# Fitting a helical minibinder to a Burkholderia phage protein

A proline stood out on the surface of the target, a bacteriophage protein from Burkholderia. It lay in a helix, beside a valine and near a leucine, and several side chains of the starting 66-residue minibinder gathered around it.

Target sequence: MAGNTKQPLGTLNRVAAHVVFSSFPQLNIVPENLAKAGVSLEPQGAVVTIIEAMTGTINSPEPYVQVHLTIALNKTSPVADLFKKQIEQYGVLGDVDVYTDTPTLSKYSLRNVSIQSQGAVNTSGTDATFTVTLAGTWDINNSMWV

Starting binder: SEEARRFLEEQLEKSKELIREIEEEIREIEEDDDDDDDDKEEALEMKKLELETAMLNYRYYKRQLQ

Predicted structure:
């Protein structure tokens, strides 16, 4: 069996994923804005607990998990320049929804999201990327309440 | 699903409203007789980026509804 269990919450399908910023709709991201690396959620802390939540198994008694949302944007996307200015003015973005499958409205809802870092990354000669890292809280117990 | 279609229609309408708001702000900046042309040009550039982003959003939601 593969022995490495440390993984991000998931590399979301960048073709289908879109990100909605309820308080800053001018920052909304659609798949056309995404570079090949797409969108990912990375837990801060108990990685095993977060992975089990992604698979539908909840072992944590905690109602929320701190996560980083990493968004890889094409550097030429107009929203990339908007993010550069946003951190200069106000880095707290509030609530953010990451939609992974629009027909079923599958999503991750994050609270208290703020911009943690951003910068250009050129990981290939054909794909200039601007990466934004956001930090927020994912309320996993409310999503799984029966 | 009907819930997904309703969500997409709501997002499409919000995108249309945002576009209209940005276009009005652009007109206000262009009509402002403020003396600082450099500040005016920077503000217009930012609004045009917001407009392009909102238009991409609008086209995405419109395509999803078709």
């Amino acid at each position: 069996m593969a022995g490495n269990t440390k993984q991000p919450l998931g590399t979301l399908n960048r073709v289908a994923a879109h990100v909605v910023f309820s308080s800053f709709p001018q920052l909304n991201i659609v798949p056309e804005n995404l570079a090949k690396a797409g969108v990912s959620l990375e837990p801060q802390g108990a990685v095993v607990t977060i992975i089990e939540a992604m698979t539908g198994t909840i072992n944590s008694p905690e109602p929320y998990v701190q996560v980083h949302l990493t968004i890889a944007l094409n550097k030429t996307s107009p929203v990339a320049d908007l993010f550069k200015k946003q951190i200069e003015q106000y880095g707290v973005l509030g609530d953010v929804d990451v939609y992974t499958d629009t027909p079923t409205l599958s999503k991750y809802s994050l609270r208290n999201v703020s911009i943690q870092s951003q910068g250009a990354v050129n990981t290939s000669g054909t794909d200039a990327t601007f990466t934004v890292t956001l930090a927020g809280t994912w309320d996993i117990n409310n999503s799984m309440w029966v | 699903s009907e819930e997904a279609r309703r969500f997409l229609e709501e997002q499409l309408e919000k995108s249309k409203e945002l576009i209209r708001e940005i276009e009005e702000e652009i007109r206000e900046i262009e009509e402002d007789d403020d003396d600082d042309d450099d500040d005016k040009e920077e503000a217009l550039e930012m609004k045009k980026l917001e407009l392009e982003t909102a238009m991409l959003n609008y086209r995405y939601y419109k395509r999803q509804l078709q």

All structures and binding effects described here came from computational prediction, not laboratory measurement. Each design was made from, and compared with, the best one so far, called the template.

## Along the binder's second helix

The first design changed Leu49 to Met and Tyr60 to Phe, both in the binder's second helix. Leu49 had rested on the target's Pro78, Asp81 and Leu82, and Tyr60 on its His18, Val30 and Pro31. As a result of these substitutions, predicted affinity decreased, and the template stayed. Both new residues kept the same partners, so the contacts did not explain the loss.

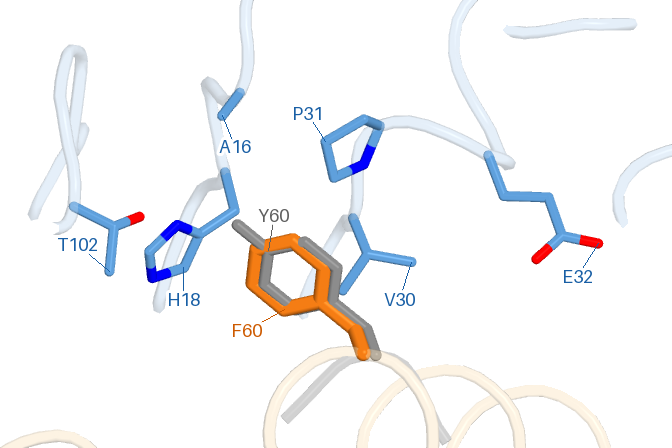
Tyr60 to Phe near the target's His18, Val30 and Pro31, with the old side chain gray, the new one orange and target residues blue. Only one of the repeated predictions is pictured each time, with dashes for its possible hydrogen bonds; a bond that most other predictions lack is treated as absent in the text.

Next came Glu10 to Arg and Thr53 to Asn. Glu10, in the first helix, had no lasting target contact; Thr53 had hydrogen-bonded to the target's Val79 backbone and touched Val79 and Leu82. Following these substitutions, the binder was predicted to bind more strongly, and this design became the template. Arg10 also stayed clear of the target. Asn53 hydrogen-bonded to the target's Asn33 and the backbone of Gln26 and Asn28 while touching Pro78 and Val79, and the binder's Ser1 gained a hydrogen bond to the target's Pro103 backbone. An amide both donates and accepts hydrogen bonds, which plausibly suited this polar pocket, although Asn53 was not tested alone.

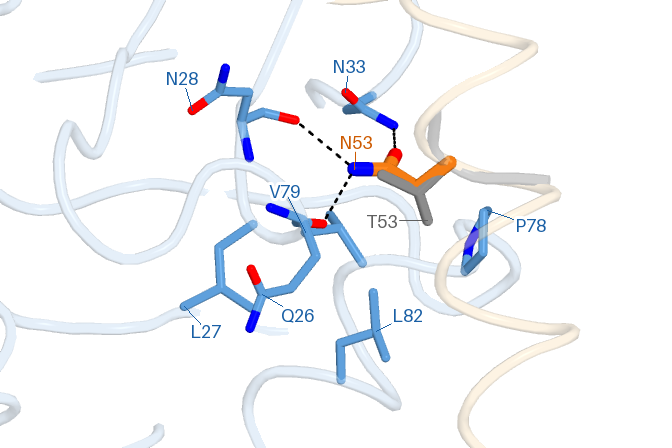
Thr53 to Asn among the target's Gln26, Asn28, Asn33, Pro78 and Val79.

The third design changed Leu18 to Met and Leu56 to Glu. Leu18, in the first helix, had touched the target's Pro25, while Leu56 only grazed Val30, Glu32 and Asn33. According to the structural model, the pair left binding about the same, and it was not kept. Met18 reached Gln26 as well as Pro25. Glu56 touched Pro78 and hydrogen-bonded to Asn33, but the binder's Asn53 lost its own bond to Asn33, so one interaction may simply have replaced another.

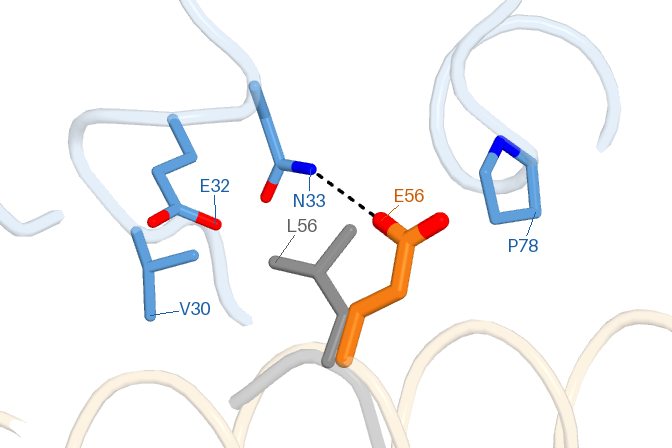
Leu56 to Glu near the target's Val30, Glu32, Asn33 and Pro78.

Asn53 to Ser was then paired with Leu56 to Thr, replacing the hydrogen-bonding amide and its loosely engaged neighbor. When modeled, these substitutions appeared to leave binding roughly unaffected, and the template stayed. Ser53 touched only Pro78, and Thr56 merely brushed the target. The Asn53 hydrogen bonds were thus apparently dispensable in this combination, a tolerance that the contacts did not explain.

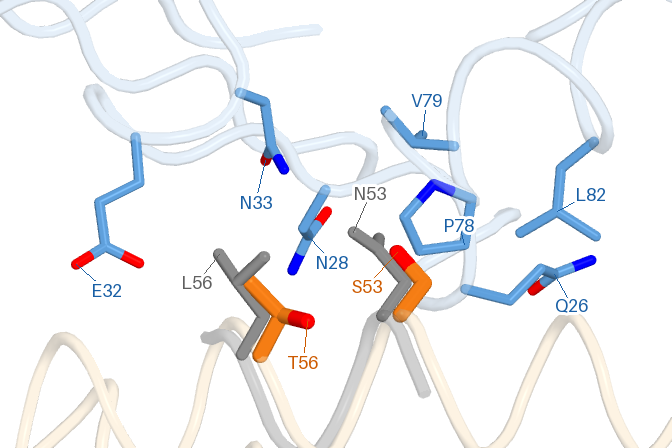
Asn53 to Ser and Leu56 to Thr near the target's Asn28, Asn33 and Pro78.

## Beside the target's Gln26 and Pro78

The fifth design changed Glu50 to Ala and Glu52 to Phe. Glu50 had lain against the target's Gln26 and Leu82, and Glu52 against Pro78. With these substitutions, predicted affinity held roughly steady, and neither was kept. Ala50 retained Leu82 and Phe52 retained Pro78, while the salt bridge from the binder's Arg63 to the target's Glu32 disappeared. Neither glutamate seemed essential.

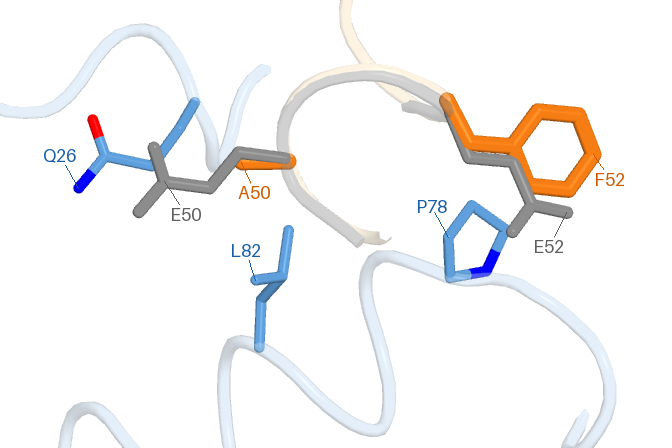
Glu50 to Ala and Glu52 to Phe beside the target's Gln26, Pro78 and Leu82.

The same glutamates, facing the same target residues, were next changed by Glu50 to Leu and Glu52 to Phe. Following this pair, the binder was expected to bind more weakly, and the template stayed. Leu50 touched Gln26 and Leu82, and Phe52 touched Pro78, but the binder's Leu18 and Tyr61 lost the target's Pro25 and Val30, respectively. Only position 50 differed from the preceding design, so leucine suited it less than alanine did, perhaps because its branched bulk shifted the binder.

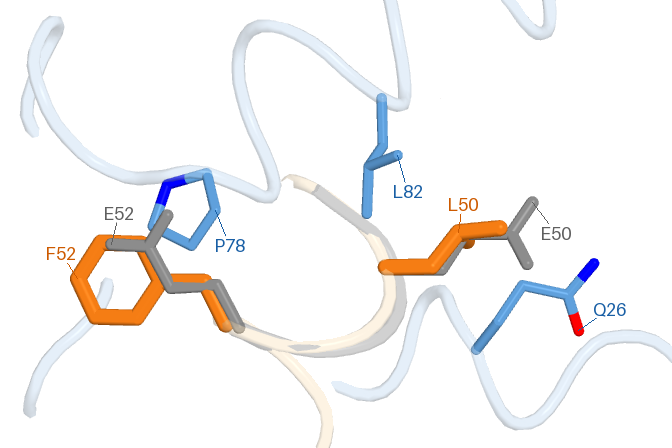
Glu50 to Leu and Glu52 to Phe beside the target's Gln26, Pro78 and Leu82.

## The Asn28 loop and the Leu82 patch

The seventh design combined Glu50 to Asp, at the Gln26 and Leu82 contact, with Asn57 to Met. Asn57 had hydrogen-bonded to the backbone of the target's Asn28 and touched Asn28 and Val30. According to the structural model, these substitutions greatly decreased binding, and they were discarded. Asp50 reached only Gln26, and Met57 only Asn28. Methionine cannot replace an amide's hydrogen bond, a likely cost, though Asp50 may have contributed.

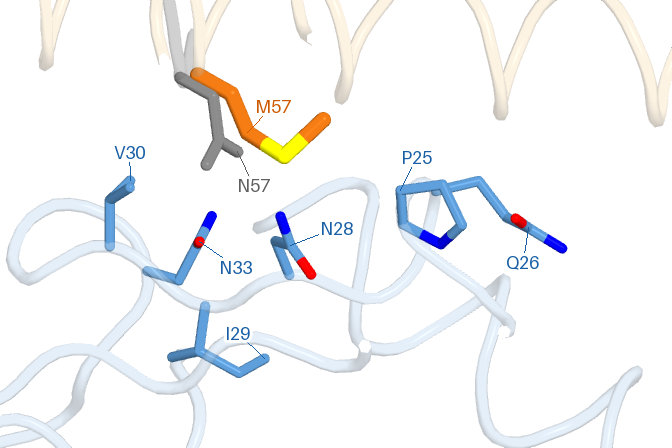
Asn57 to Met beside the target's Asn28 and Val30.

Leu18 to Ile and Asn53 to Asp followed, altering the contact with the target's Pro25 and the bonds to Gln26, Asn28 and Asn33. The modeled pair appeared to impair binding severely and was dropped. The binder could not be placed reliably, so no new contacts could be read. Aspartate matches asparagine in size but is charged and cannot normally donate hydrogen bonds, which may have been costly near backbone carbonyls. An effect of Ile18 could not be excluded.

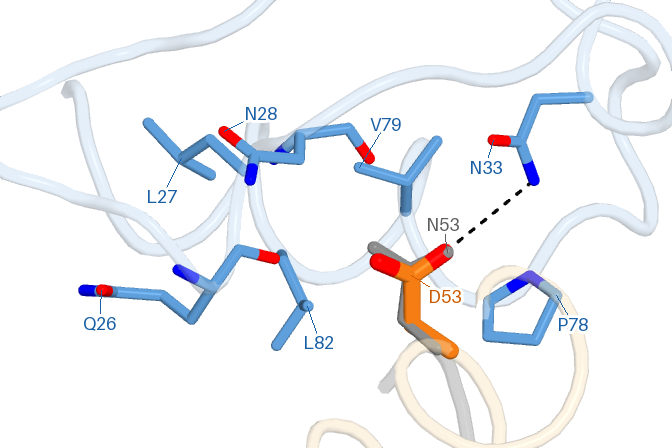
Asn53 to Asp, with the target's Gln26, Asn28, Asn33 and Val79.

The ninth design changed Leu49 to Phe and Glu50 to Pro, where the old residues had together covered the target's Gln26, Pro78, Asp81 and Leu82. As a result, computed affinity decreased, and the template stayed. Phe49 kept leucine's partners, Pro50 touched only Leu82, and the binder's Met46 lost the target's Lys85. Proline lacks the backbone hydrogen that a helix needs and may have distorted this one, although the larger ring was also a suspect.

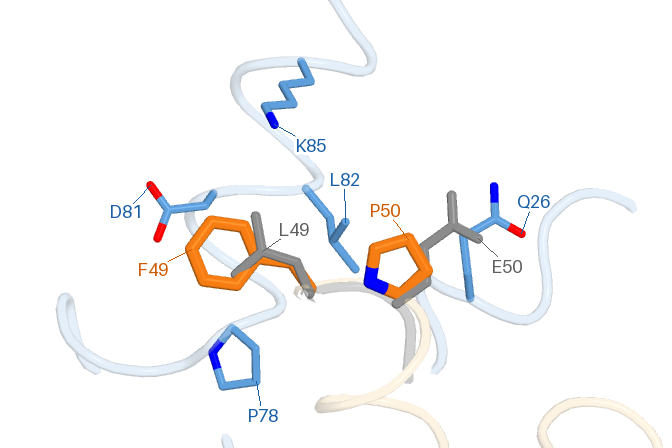
Leu49 to Phe and Glu50 to Pro near the target's Gln26, Pro78, Asp81 and Leu82.

Leu49 to Lys and Asn57 to Lys then replaced the leucine on the target's Pro78, Asp81 and Leu82 and the amide bonded to Asn28. Following these substitutions, the binder was predicted to bind far more weakly, and neither was kept. Lys49 formed a salt bridge with Asp81 but left Pro78 and Leu82. Lys57 still touched Asn28 and Val30 but bonded to the Pro25 backbone instead, and the binder's Asn53 also lost its bond to Asn28. The new polar links probably could not repay the lost nonpolar contact and loop anchoring.

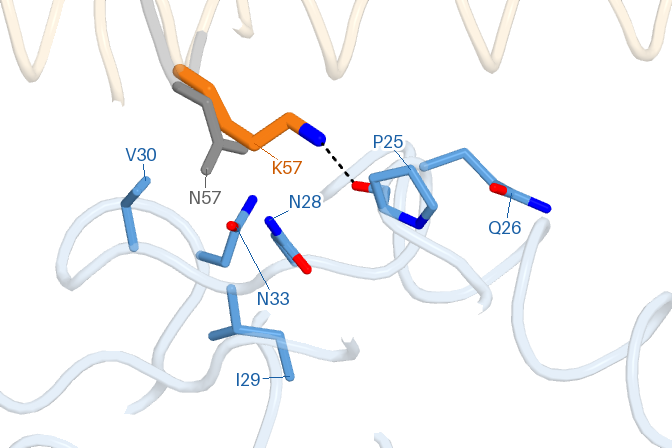
Asn57 to Lys near the target's Pro25, Asn28 and Val30.

The eleventh design combined Leu49 to Phe, on the target's Pro78, Asp81 and Leu82, with Asn53 to Thr, in the pocket by Gln26, Asn28 and Asn33. According to the structural model, the pair decreased binding, and the template stayed. Phe49 lost Pro78, while Thr53 resumed its original contacts with Val79 and Leu82. This fitted a preference for asparagine over threonine, but Phe49 had appeared in a weaker design before and could have shared the cost.

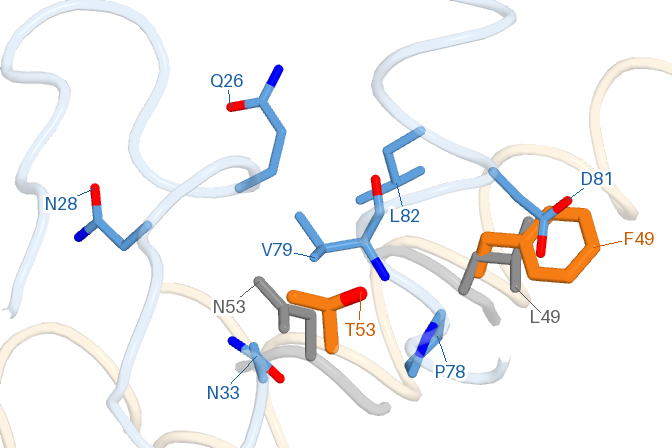
Asn53 to Thr and Leu49 to Phe near the target's Asn28, Val79, Asp81 and Leu82.

## Across both binder helices

Glu52 to Tyr and Tyr61 to Ser came next. Glu52 had touched the target's Pro78; Tyr61 had hydrogen-bonded to His18 and touched Val30. In the model, these substitutions appeared to leave binding largely unaffected, and they were not carried forward. Tyr52 stayed on Pro78, whereas Ser61 made no lasting contact. Either Tyr61 contributed little, or the new ring against the proline offset its loss.

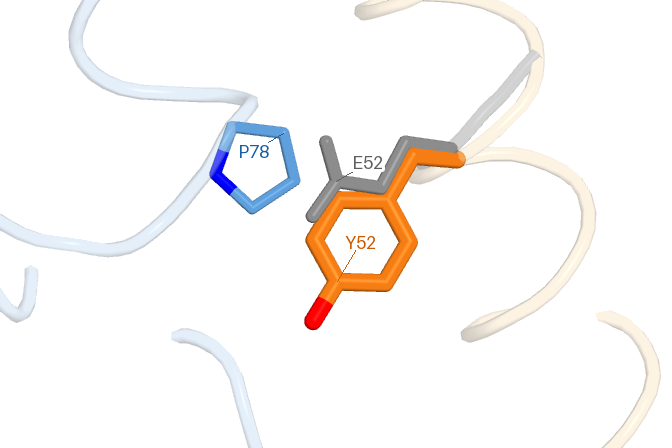
Glu52 to Tyr beside the target's Pro78.

The thirteenth design changed Ser1 to Phe and Asn53 to Ile. Ser1, at the binder's tip, had bonded to the target's Pro103 backbone, and Asn53 to Gln26, Asn28 and Asn33. As a result of the pair, predicted affinity fell sharply, and the template stayed. No trustworthy binding arrangement emerged. A branched, nonpolar isoleucine may have buried the pocket's polar groups without satisfying them, as a small polar serine need not, but Phe1 could also have contributed.

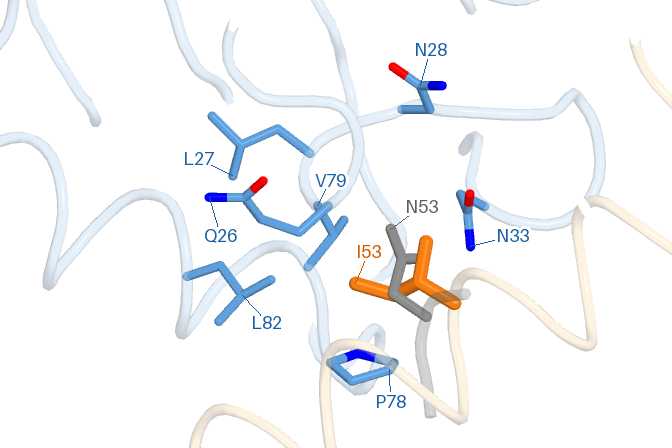
Asn53 to Ile, with the target's Gln26, Asn28, Asn33 and Val79.

Glu42 to Ala and Glu52 to Asp shortened two side chains of the second helix. Glu42 had only skimmed the target's Lys85, and Glu52 had touched Pro78. Following these substitutions, the binder was expected to bind about as strongly as before, and neither was kept. Ala42 made no lasting contact, and Asp52 still reached Pro78, suggesting that both positions were permissive.

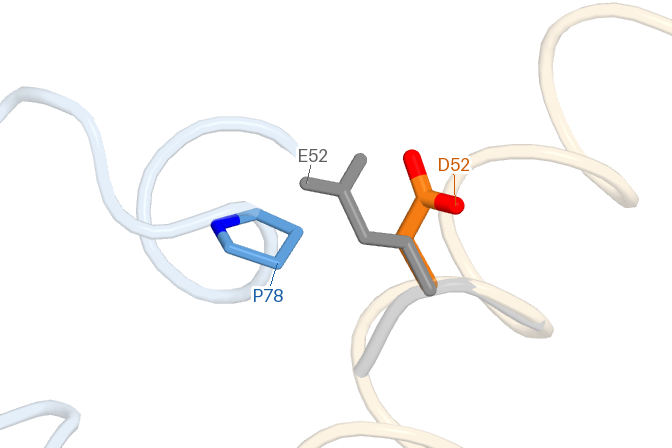
Glu52 to Asp beside the target's Pro78.

The fifteenth design changed Ala4 to Met and Gln11 to Arg in the first helix. Ala4 had touched the target's Pro103, while Gln11 had grazed Val20 and Asn28. According to the structural model, the pair increased binding, and it became the template. Met4 lay against Asp101 and Arg11 against Val20, although the binder's Ser1 and Leu8 lost the target's Pro103 and Thr102. The longer side chains plausibly reached the surface better, but their contributions could not be separated.

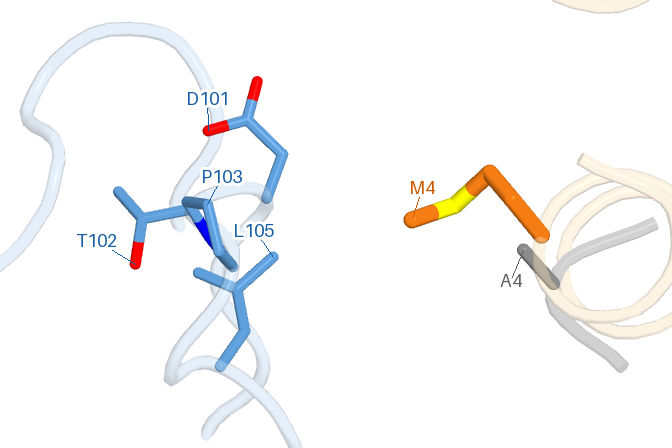
Ala4 to Met near the target's Asp101, Thr102, Pro103 and Leu105.

Phe7 to Leu and Glu50 to Asp were made on this template, in which Phe7 touched the target's Tyr99 and Glu50 touched Gln26. When modeled, they appeared to impair binding and were discarded. Both partners were retained, so the contacts gave no clear reason. Leucine may have covered the tyrosine less well than a ring, though Asp50 had also appeared in an earlier weaker design.

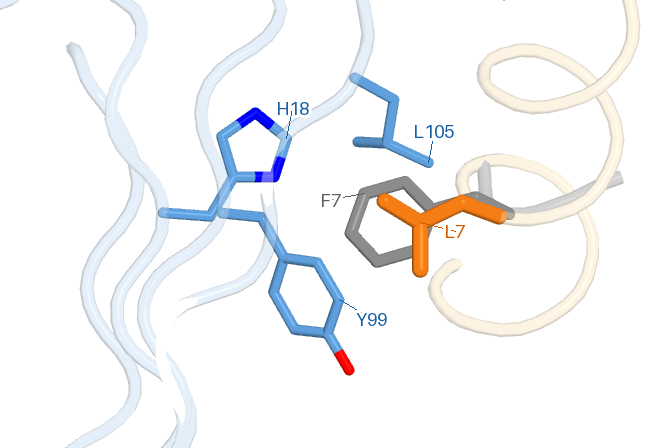
Phe7 to Leu near the target's His18, Tyr99 and Leu105.

## What the target asks of a binder

The best design was the fifteenth, carrying Ala4 to Met, Glu10 to Arg, Gln11 to Arg and Thr53 to Asn. It was predicted to bind better than the starting binder, with a confidently modeled interface.

Final binder: SEEMRRFLERRLEKSKELIREIEEEIREIEEDDDDDDDDKEEALEMKKLELENAMLNYRYYKRQLQ

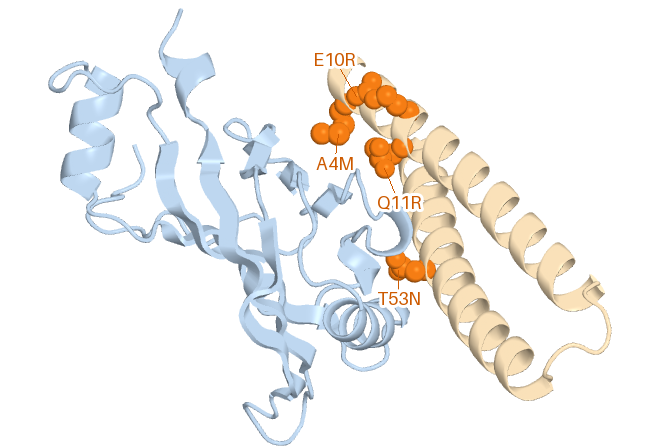
The final complex, with the target pale blue, the binder pale orange and side chains that differ from the start as orange spheres.

The predictions favored a second helix with neutral, polar side chains at its center: Asn57 bonded to the target's Asn28 backbone, and Asn53, with serine tolerated, beside Gln26, Asn28 and Asn33. Around these they favored Leu49 against the target's Leu82 and Tyr60 against His18, Val30 and Pro31. On the first helix, they favored Phe7 on the target's Tyr99, with the long Met4 and Arg11 reaching Asp101 and Val20. Binder positions 42, 52, 56 and 61 appeared more forgiving, and position 50 accepted glutamate or alanine.

Because substitutions came in pairs, the warnings were provisional. The predictions disfavored designs with aspartate or isoleucine at binder position 53, methionine or lysine at 57, methionine, phenylalanine or lysine at 49, and leucine, aspartate or proline at 50.